# Shaping a nanobody against a response regulator

The target is a response regulator from Pseudomonadota: MNDVTEYCSIKEASQMLGVSPKTVQLWVEKGSLRAWKTAGGHRRVIRESVNALIKARNQRADSNGVSGSARREPGMHVLIVEDEEALRRLYEFNVRQWASAIQVDSAKDGFEALLRIGKTKPDVMITDLSMPGMDGFKMLRRLSELGELGSMLVIVVTSYDSEAIQNLGRLPDGVHVFEKPAPFKSIRQLVMDAMSENRPLSR

The starting nanobody (VHH) is: EVQLVESGGGQVETGGSLRLSCQASGSTSSIGLAAWFRQRPGKEREFVATIEYANGRTTYGSSVKGRFTISRDNAKSTVYLQMNSLKPEDTAVYYCYALYGVDESWGQGTQVTVSS

Co-folded model of the target and the binder:
């Protein structure tokens, strides 16, 4: 159920607010709605800012439509894809330390990951490449084919070096790669920088 | 800042046992999770075991489950790895790891060699 995520698309925000997508984009540019940009350049609108705008209009009881706005960032949704249970739990624990509002979900293989991505539209995915069944290369190719890759920040943590990755197949553009063991300081910084670049400042 | 020093490595015969220790110093009250990793010859550093401080929950890598036990002594700021039924495949440099807030620390490693 995607309405429990912390973000929505421009189209979804447009539908929730009853305004055109261009209006949503203008409101994001003006800071009336908060959003961040994925590696593919797509804007992810912070759902709480949409809900707050709806609530504010309802509280005023003077609107012919429904709208609301909040400047406070809701959390973000991070999906961890890792087949080794113990390592998956370590990653979950680490990510939960980044901020109190982070929603952390996990998948044990590429098939489960694709299912969760379709349902929850995570903002960030941290994934391994070497997994049983649908490996990370196949998963990422499938996401690229479905047009889902540009809507989230994709971070690969792998034991393969750069040469091995090139020999096994090119990763899609915009995917960030780190070697195991996962350098969580660097990964956190990457995620937080991406969020800061896309977030309008409070007035 | 947390500093970690491993000890207890050495040479042991197949089927034998060793206990590794990881002494933490510095801001040790802020540690939320400790772990052991290892790097076998020619391989990448891999996960071995974790212990979460708040609830005592432990998890293990599949290759060591049932043979290795992670534990801690909060009073001594020490984390242990009890390694039983050792195999030549367990030969590695073992690294202690601690997560405290958003920061992490690694030990320098201790060598374990399991002879056939």
């Amino acid at each position: 159920m995607n309405d429990v995520t912390e973000y929505c698309s421009i189209k979804e925000a447009s539908q929730m607010l009853g305004v055109s997508p261009k209006t949503v984009q203008l409101w994001v540019e003006k800071g009336s709605l908060r959003a961040w940009k994925t590696a593919g350049g797509h804007r992810r609108v912070i759902r709480e800012s949409v809900n707050a705008l709806i609530k504010a209009r309802n509280q005023r009881a003077d609107s012919n439509g429904v709208s609301g706005s909040a400047r406070r960032e809701p959390g973000m949704h991070v999906l961890i894809v890792e087949d080794e249970e113990a390592l998956r739990r370590l990653y979950e624990f680490n990510v939960r330390q980044w901020a109190s509002a982070i929603q952390v979900d996990s998948a044990k293989d590429g098939f489960e990951a694709l299912l969760r991505i379709g349902k929850t539209k995570p903002d960030v995915m941290i994934t391994d490449l070497s997994m049983p069944g649908m490996d990370g290369f196949k998963m990422l190719r499938r996401l690229s084919e479905l047009g889902e890759l540009g809507s989230m920040l994709v971070i690969v943590v792998t034991s393969y070096d750069s040469e091995a990755i090139q020999n096994l197949g090119r990763l899609p553009d915009g995917v960030h790669v780190f070697e195991k063991p996962a350098p969580f300081k660097s990964i956190r910084q990457l995620v937080m920088d991406a969020m800061s670049e896309n977030r309008p400042l409070s007035r | 800042e947390v500093q970690l020093v491993e000890s207890g490595g050495g040479q042991v015969e197949t089927g034998g046992s060793l206990r590794l220790s990881c002494q933490a110093s510095g801001s040790t009250s802020s540690i939320g999770l400790a772990a052991w990793f290892r790097q076998r010859p020619g391989k990448e550093r891999e996960f071995v075991a974790t212990i979460e401080y708040a609830n005592g929950r432990t998890t293990y890598g599949s290759s060591v489950k049932g043979r290795f036990t992670i534990s801690r002594d909060n009073a001594k700021s020490t984390v242990y790895l009890q390694m039983n039924s050792l195999k030549p495949e367990d030969t590695a440099v073992y690294y202690c790891y601690a997560l405290y807030g958003v920061d992490e620390s690694w030990g320098q490693g201790t060598q374990v060699t399991v002879s056939s």

The site centers on a target helix bearing hydrophobic L90 and F93, charged R89 and polar N94, and extends to the stretch from K180 to R188. The nanobody meets it with both CDR loops and framework. Numbering is sequential along each chain, not by an antibody scheme. All structures and binding effects here come from computation, not experiment.

## E52L and Y97F

Q: What happens when the binder takes two nonpolar substitutions, E52L in CDR2 and Y97F in CDR3?

A: Computed binding falls sharply. Originally, E52 rests against target F93 and Y97 hydrogen-bonds to target N94. Phenylalanine lacks tyrosine's hydroxyl, but this candidate cannot be placed reliably, and neither substitution can be blamed alone.

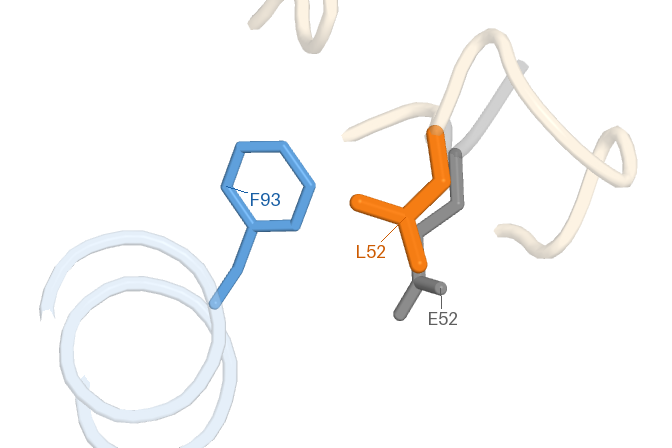
E52L beside target F93, with the old side chain gray, the new one orange and the target blue. Here and below, any dashes link polar atoms that lie close in one sampled model; some don't hold up in repeat predictions, and the text doesn't count them.

## E104F

Q: How does an aromatic ring fare in CDR3, with E104F?

A: Predicted binding is much weaker. E104 only grazes target N94, P183, F184 and K185, yet the candidate has no dependable binding arrangement. Perhaps the negative charge matters near K185.

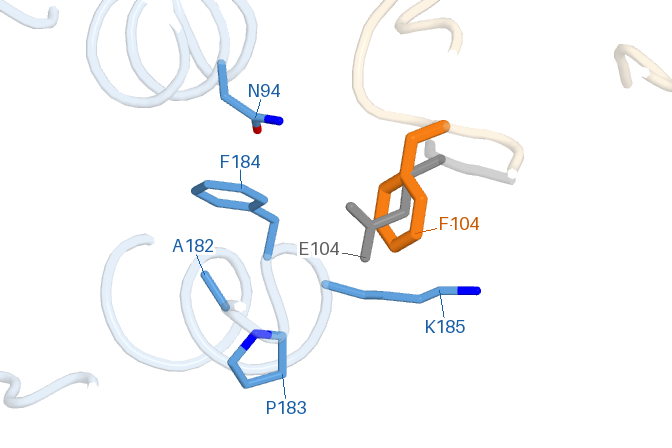
E104F with target N94, A182, P183, F184 and K185.

## D103Y

Q: What about the neighboring CDR3 acid, with D103Y?

A: Predicted binding is essentially unchanged. Aspartate brushes target K185, while tyrosine finds no lasting partner. Binder V102 also loses contact with target Q97, at no evident cost.

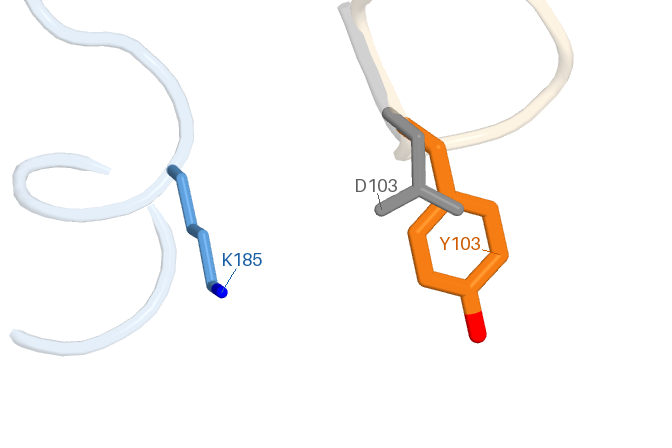
D103Y with target K185.

## E52M

Q: What does E52M, a flexible nonpolar substitution in CDR2, do?

A: It greatly reduces predicted binding. Glutamate lies against target F93, whereas methionine yields no trustworthy complex. Although methionine often suits aromatic neighbors, this position seems to need something glutamate supplies, plausibly its charge.

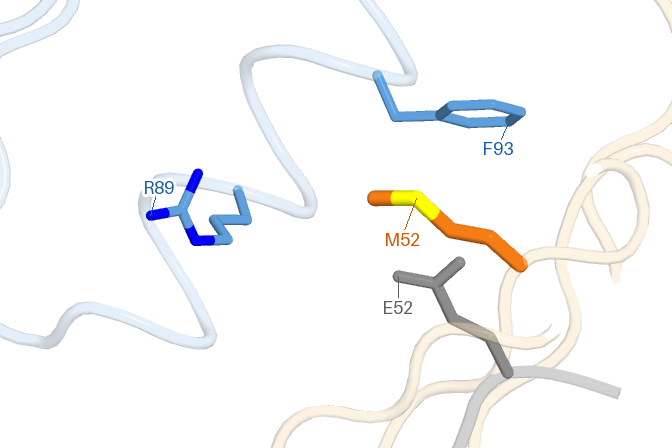
E52M with target R89 and F93.

## D103S

Q: How does a small polar residue do in CDR3, with D103S?

A: Computed binding stays about level. The faint contact with target K185 disappears. Elsewhere, binder E52 gains a salt bridge to target R89, while binder F47 and T50 lose contact with target L90. Position 103 appears tolerant, but neither substitution there is kept.

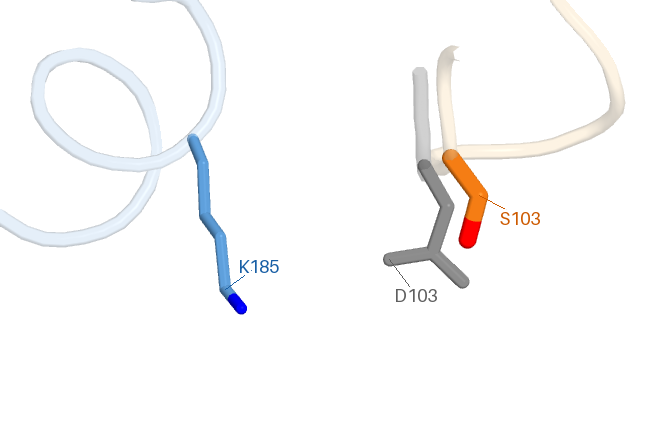
D103S with target K185.

## L99K

Q: What follows when L99K puts a positive charge in CDR3?

A: Computed binding drops steeply. Leucine nestles against target F93 and N94, and with lysine the binder's placement becomes uncertain. Burying a charge beside that aromatic ring is probably costly.

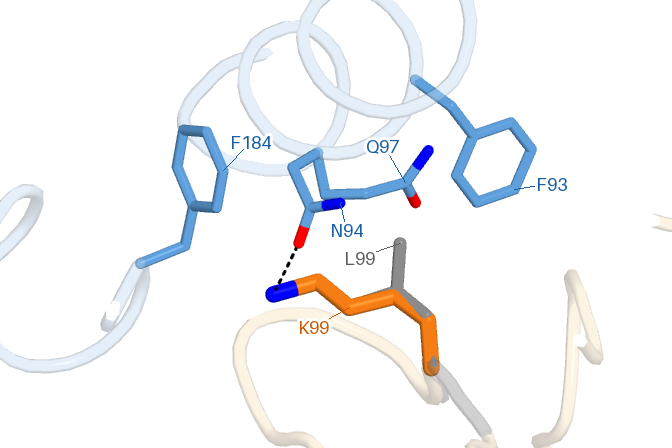
L99K with target F93, N94, Q97 and F184.

## L33Y

Q: What does a larger side chain do in CDR1, with L33Y?

A: Predicted binding is weaker. Tyrosine keeps leucine's contacts with target L90 and F93, but binder F47 and T50 lose theirs with L90. The ring may fit this patch less well, though the same losses accompany D103S without penalty.

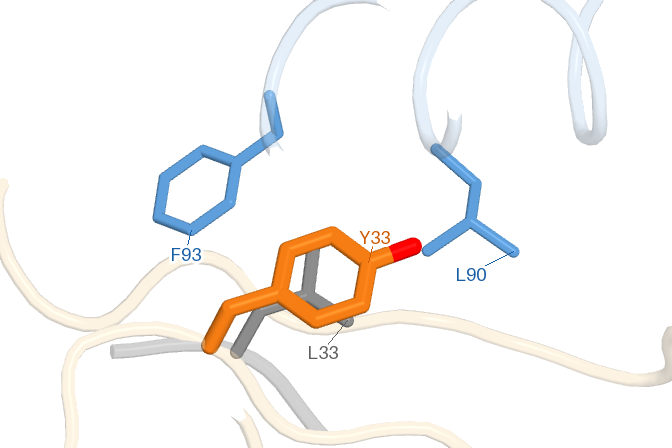
L33Y with target L90 and F93.

## R57F

Q: What comes of trading a charge for a ring in CDR2, with R57F?

A: Predicted binding improves. R57 sits against target R89, bringing two positive charges close together. Phenylalanine keeps the contact without that repulsion, and binder E52 gains a salt bridge to R89. Relief of the charge clash likely explains the gain. This candidate replaces the start as the best design so far.

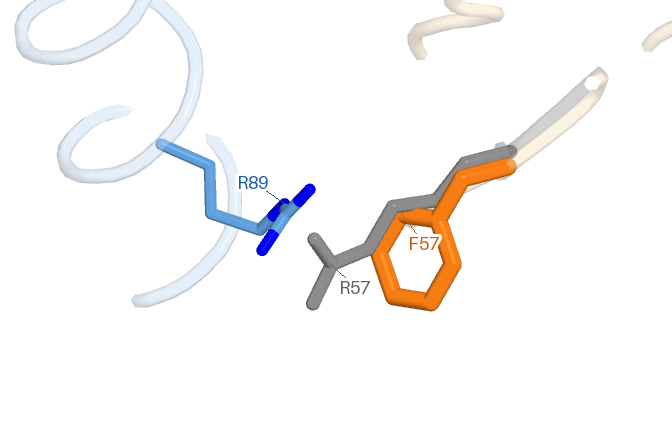
R57F with target R89.

## E104K

Q: With R57F in place, what does the CDR3 charge reversal E104K do?

A: Predicted binding is far weaker. Glutamate skims target N94 and A182 through K185, and the lysine candidate has no reliable placement. Repulsion from K185 may contribute, but neutral phenylalanine also fares badly, suggesting that losing the acid is the shared problem.

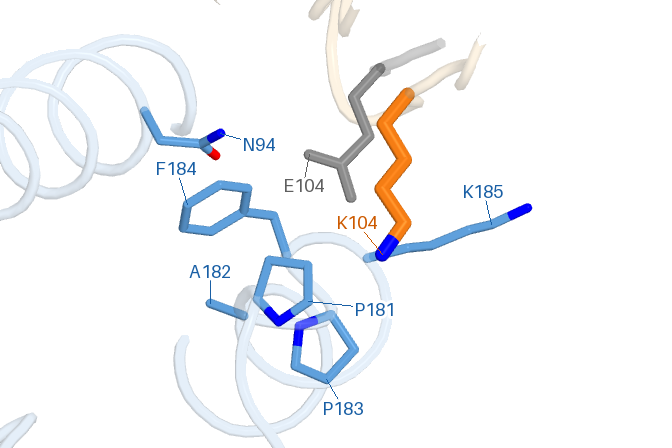
E104K with target N94 and P181 through K185.

## Y97I

Q: How does a branched aliphatic residue fare in CDR3, with Y97I?

A: Computed binding goes down a long way. Isoleucine's side chain cannot reproduce tyrosine's hydrogen bond to target N94, and the new complex is uncertain. The earlier Y97F also removes the hydroxyl, so both results are consistent with that bond mattering.

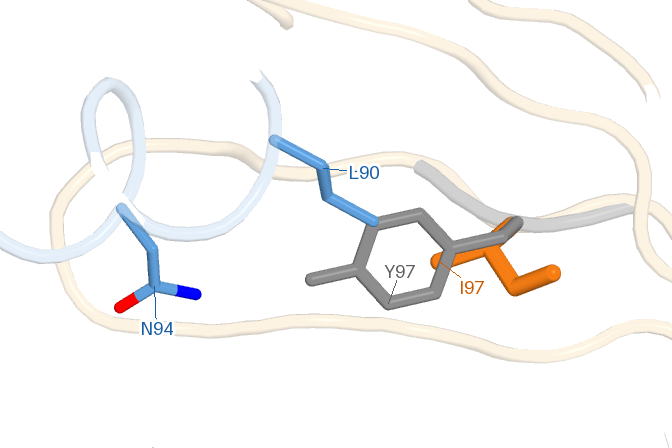
Y97I, overlaid on the earlier design's pose, with target L90 and N94.

## G32N and E52D

Q: What happens with G32N in CDR1 and E52D in CDR2 together?

A: Predicted binding is reduced. N32 settles against target F93, which glycine only brushes. D52 still meets F93 but lacks the salt bridge to target R89. Aspartate may be too short to reach, although the pairing prevents assigning the loss to either substitution.

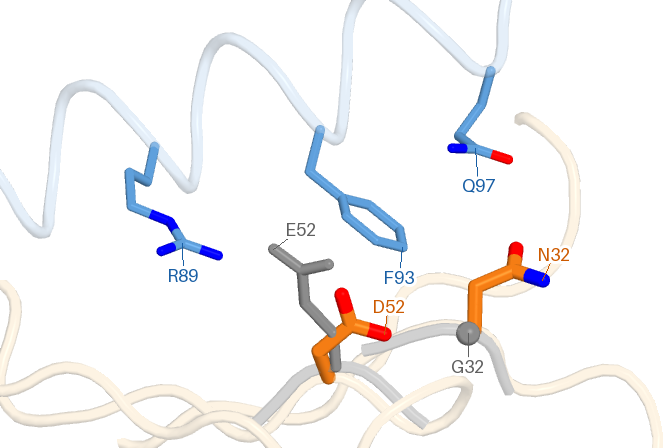
E52D and G32N with target R89, F93 and Q97.

## L33M

Q: What about an unbranched side chain in CDR1, with L33M?

A: Computed binding goes down. Methionine touches target L90 and F93 just as leucine does, so the contacts do not explain the result. Taken with L33Y, it suggests a preference for leucine's shape.

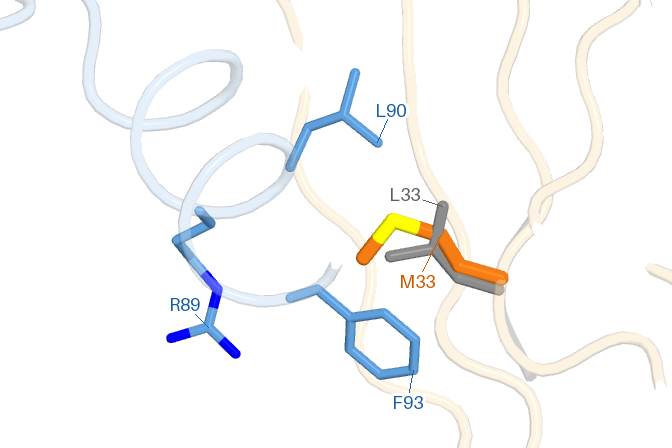
L33M with target R89, L90 and F93.

## G32K and G56N

Q: What results from replacing two glycines, with G32K in CDR1 and G56N in CDR2?

A: Predicted binding is stronger. K32 turns a glancing contact with target F93 into a close one, perhaps through its hydrocarbon stem, and binder E104 now rests against target F184. Position 56 has no persistent target contact before or after. Neither substitution can be credited alone, and both join R57F in the best design so far.

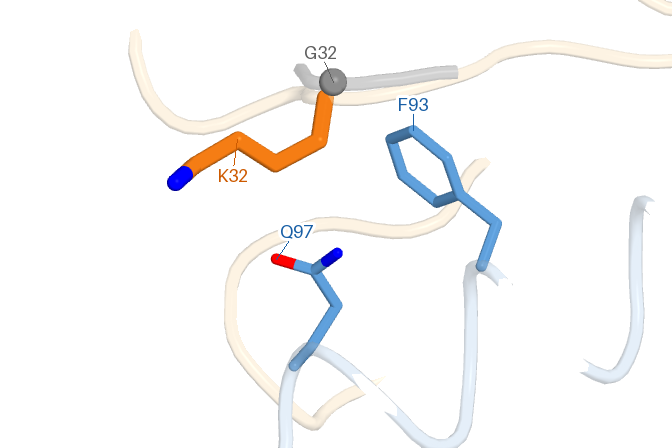
G32K with target F93 and Q97.

## E52R and G101S

Q: How do E52R in CDR2 and G101S in CDR3 fare together?

A: Predicted binding is greatly reduced. R52 still meets target F93, but the salt bridge to target R89 is gone, as is binder F57's contact with R89. Position 101 grazes target Q97 either way, and a new salt bridge from binder D103 to target R188 does not compensate. Losing glutamate is the likely cause, given E52M, though G101S is not tested separately.

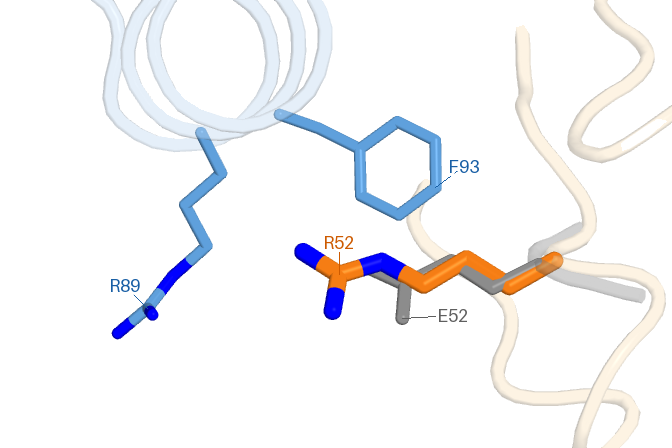
E52R with target R89 and F93.

## A34V

Q: What does a little more bulk in CDR1 do, with A34V?

A: Computed binding goes up, making this the best design so far. Neither alanine nor valine holds a contact with the target, so contacts offer no explanation. Valine might steady the binder next to L33.

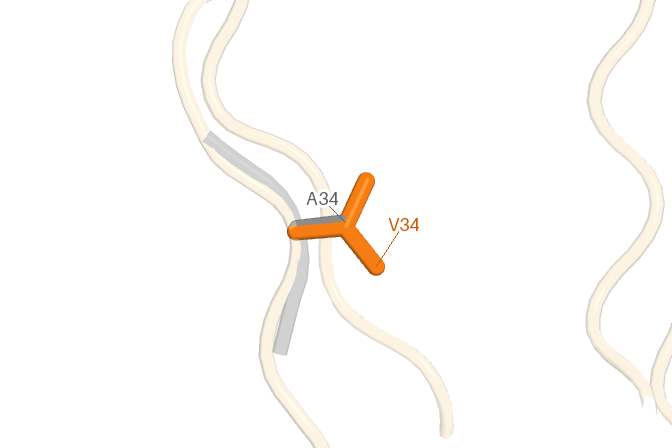
A34V, with no target residue near enough to draw.

## What this target wants

The best design overall carries G32K, A34V, G56N and R57F, and its predicted binding is far stronger than the start's, with a confidently modelled interface.

Its sequence is: EVQLVESGGGQVETGGSLRLSCQASGSTSSIKLVAWFRQRPGKEREFVATIEYANNFTTYGSSVKGRFTISRDNAKSTVYLQMNSLKPEDTAVYYCYALYGVDESWGQGTQVTVSS

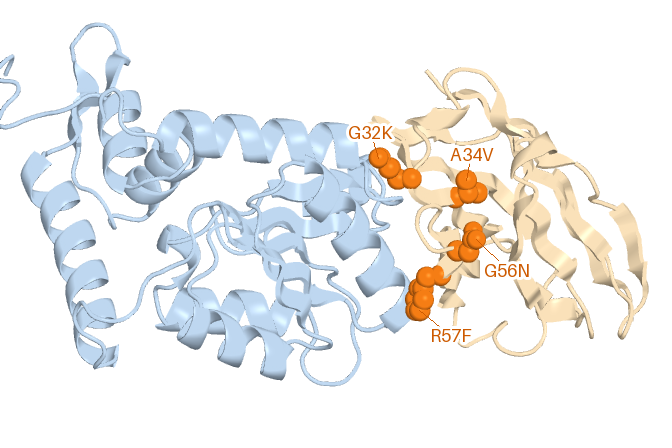
The final complex, with the target pale blue, the binder pale orange and the side chains that differ from the start as orange spheres.

The predictions favor leucines at binder positions 33 and 99, which between them cover target L90 and F93. Around these they favor specific polar partners: Y97 for target N94, E52 for target R89, and E104, which in the final model hydrogen-bonds to the backbone of target F184. Uncharged F57 beside R89 is preferred, as are valine at 34 and the K32 and N56 pair.

Framework residues F37, F47, R45 and W106 cover target A86, L87, L90 and P181, while binder E44 engages target S159 and K180, though none of these binder positions is varied. Binder D103 ends in a salt bridge with target K185, yet tolerates tyrosine or serine in the starting design.

The predictions argue against positive charge facing target R89, lysine at 99, tyrosine or methionine at 33, and giving up E52, Y97 or E104, even where a starting contact looks faint.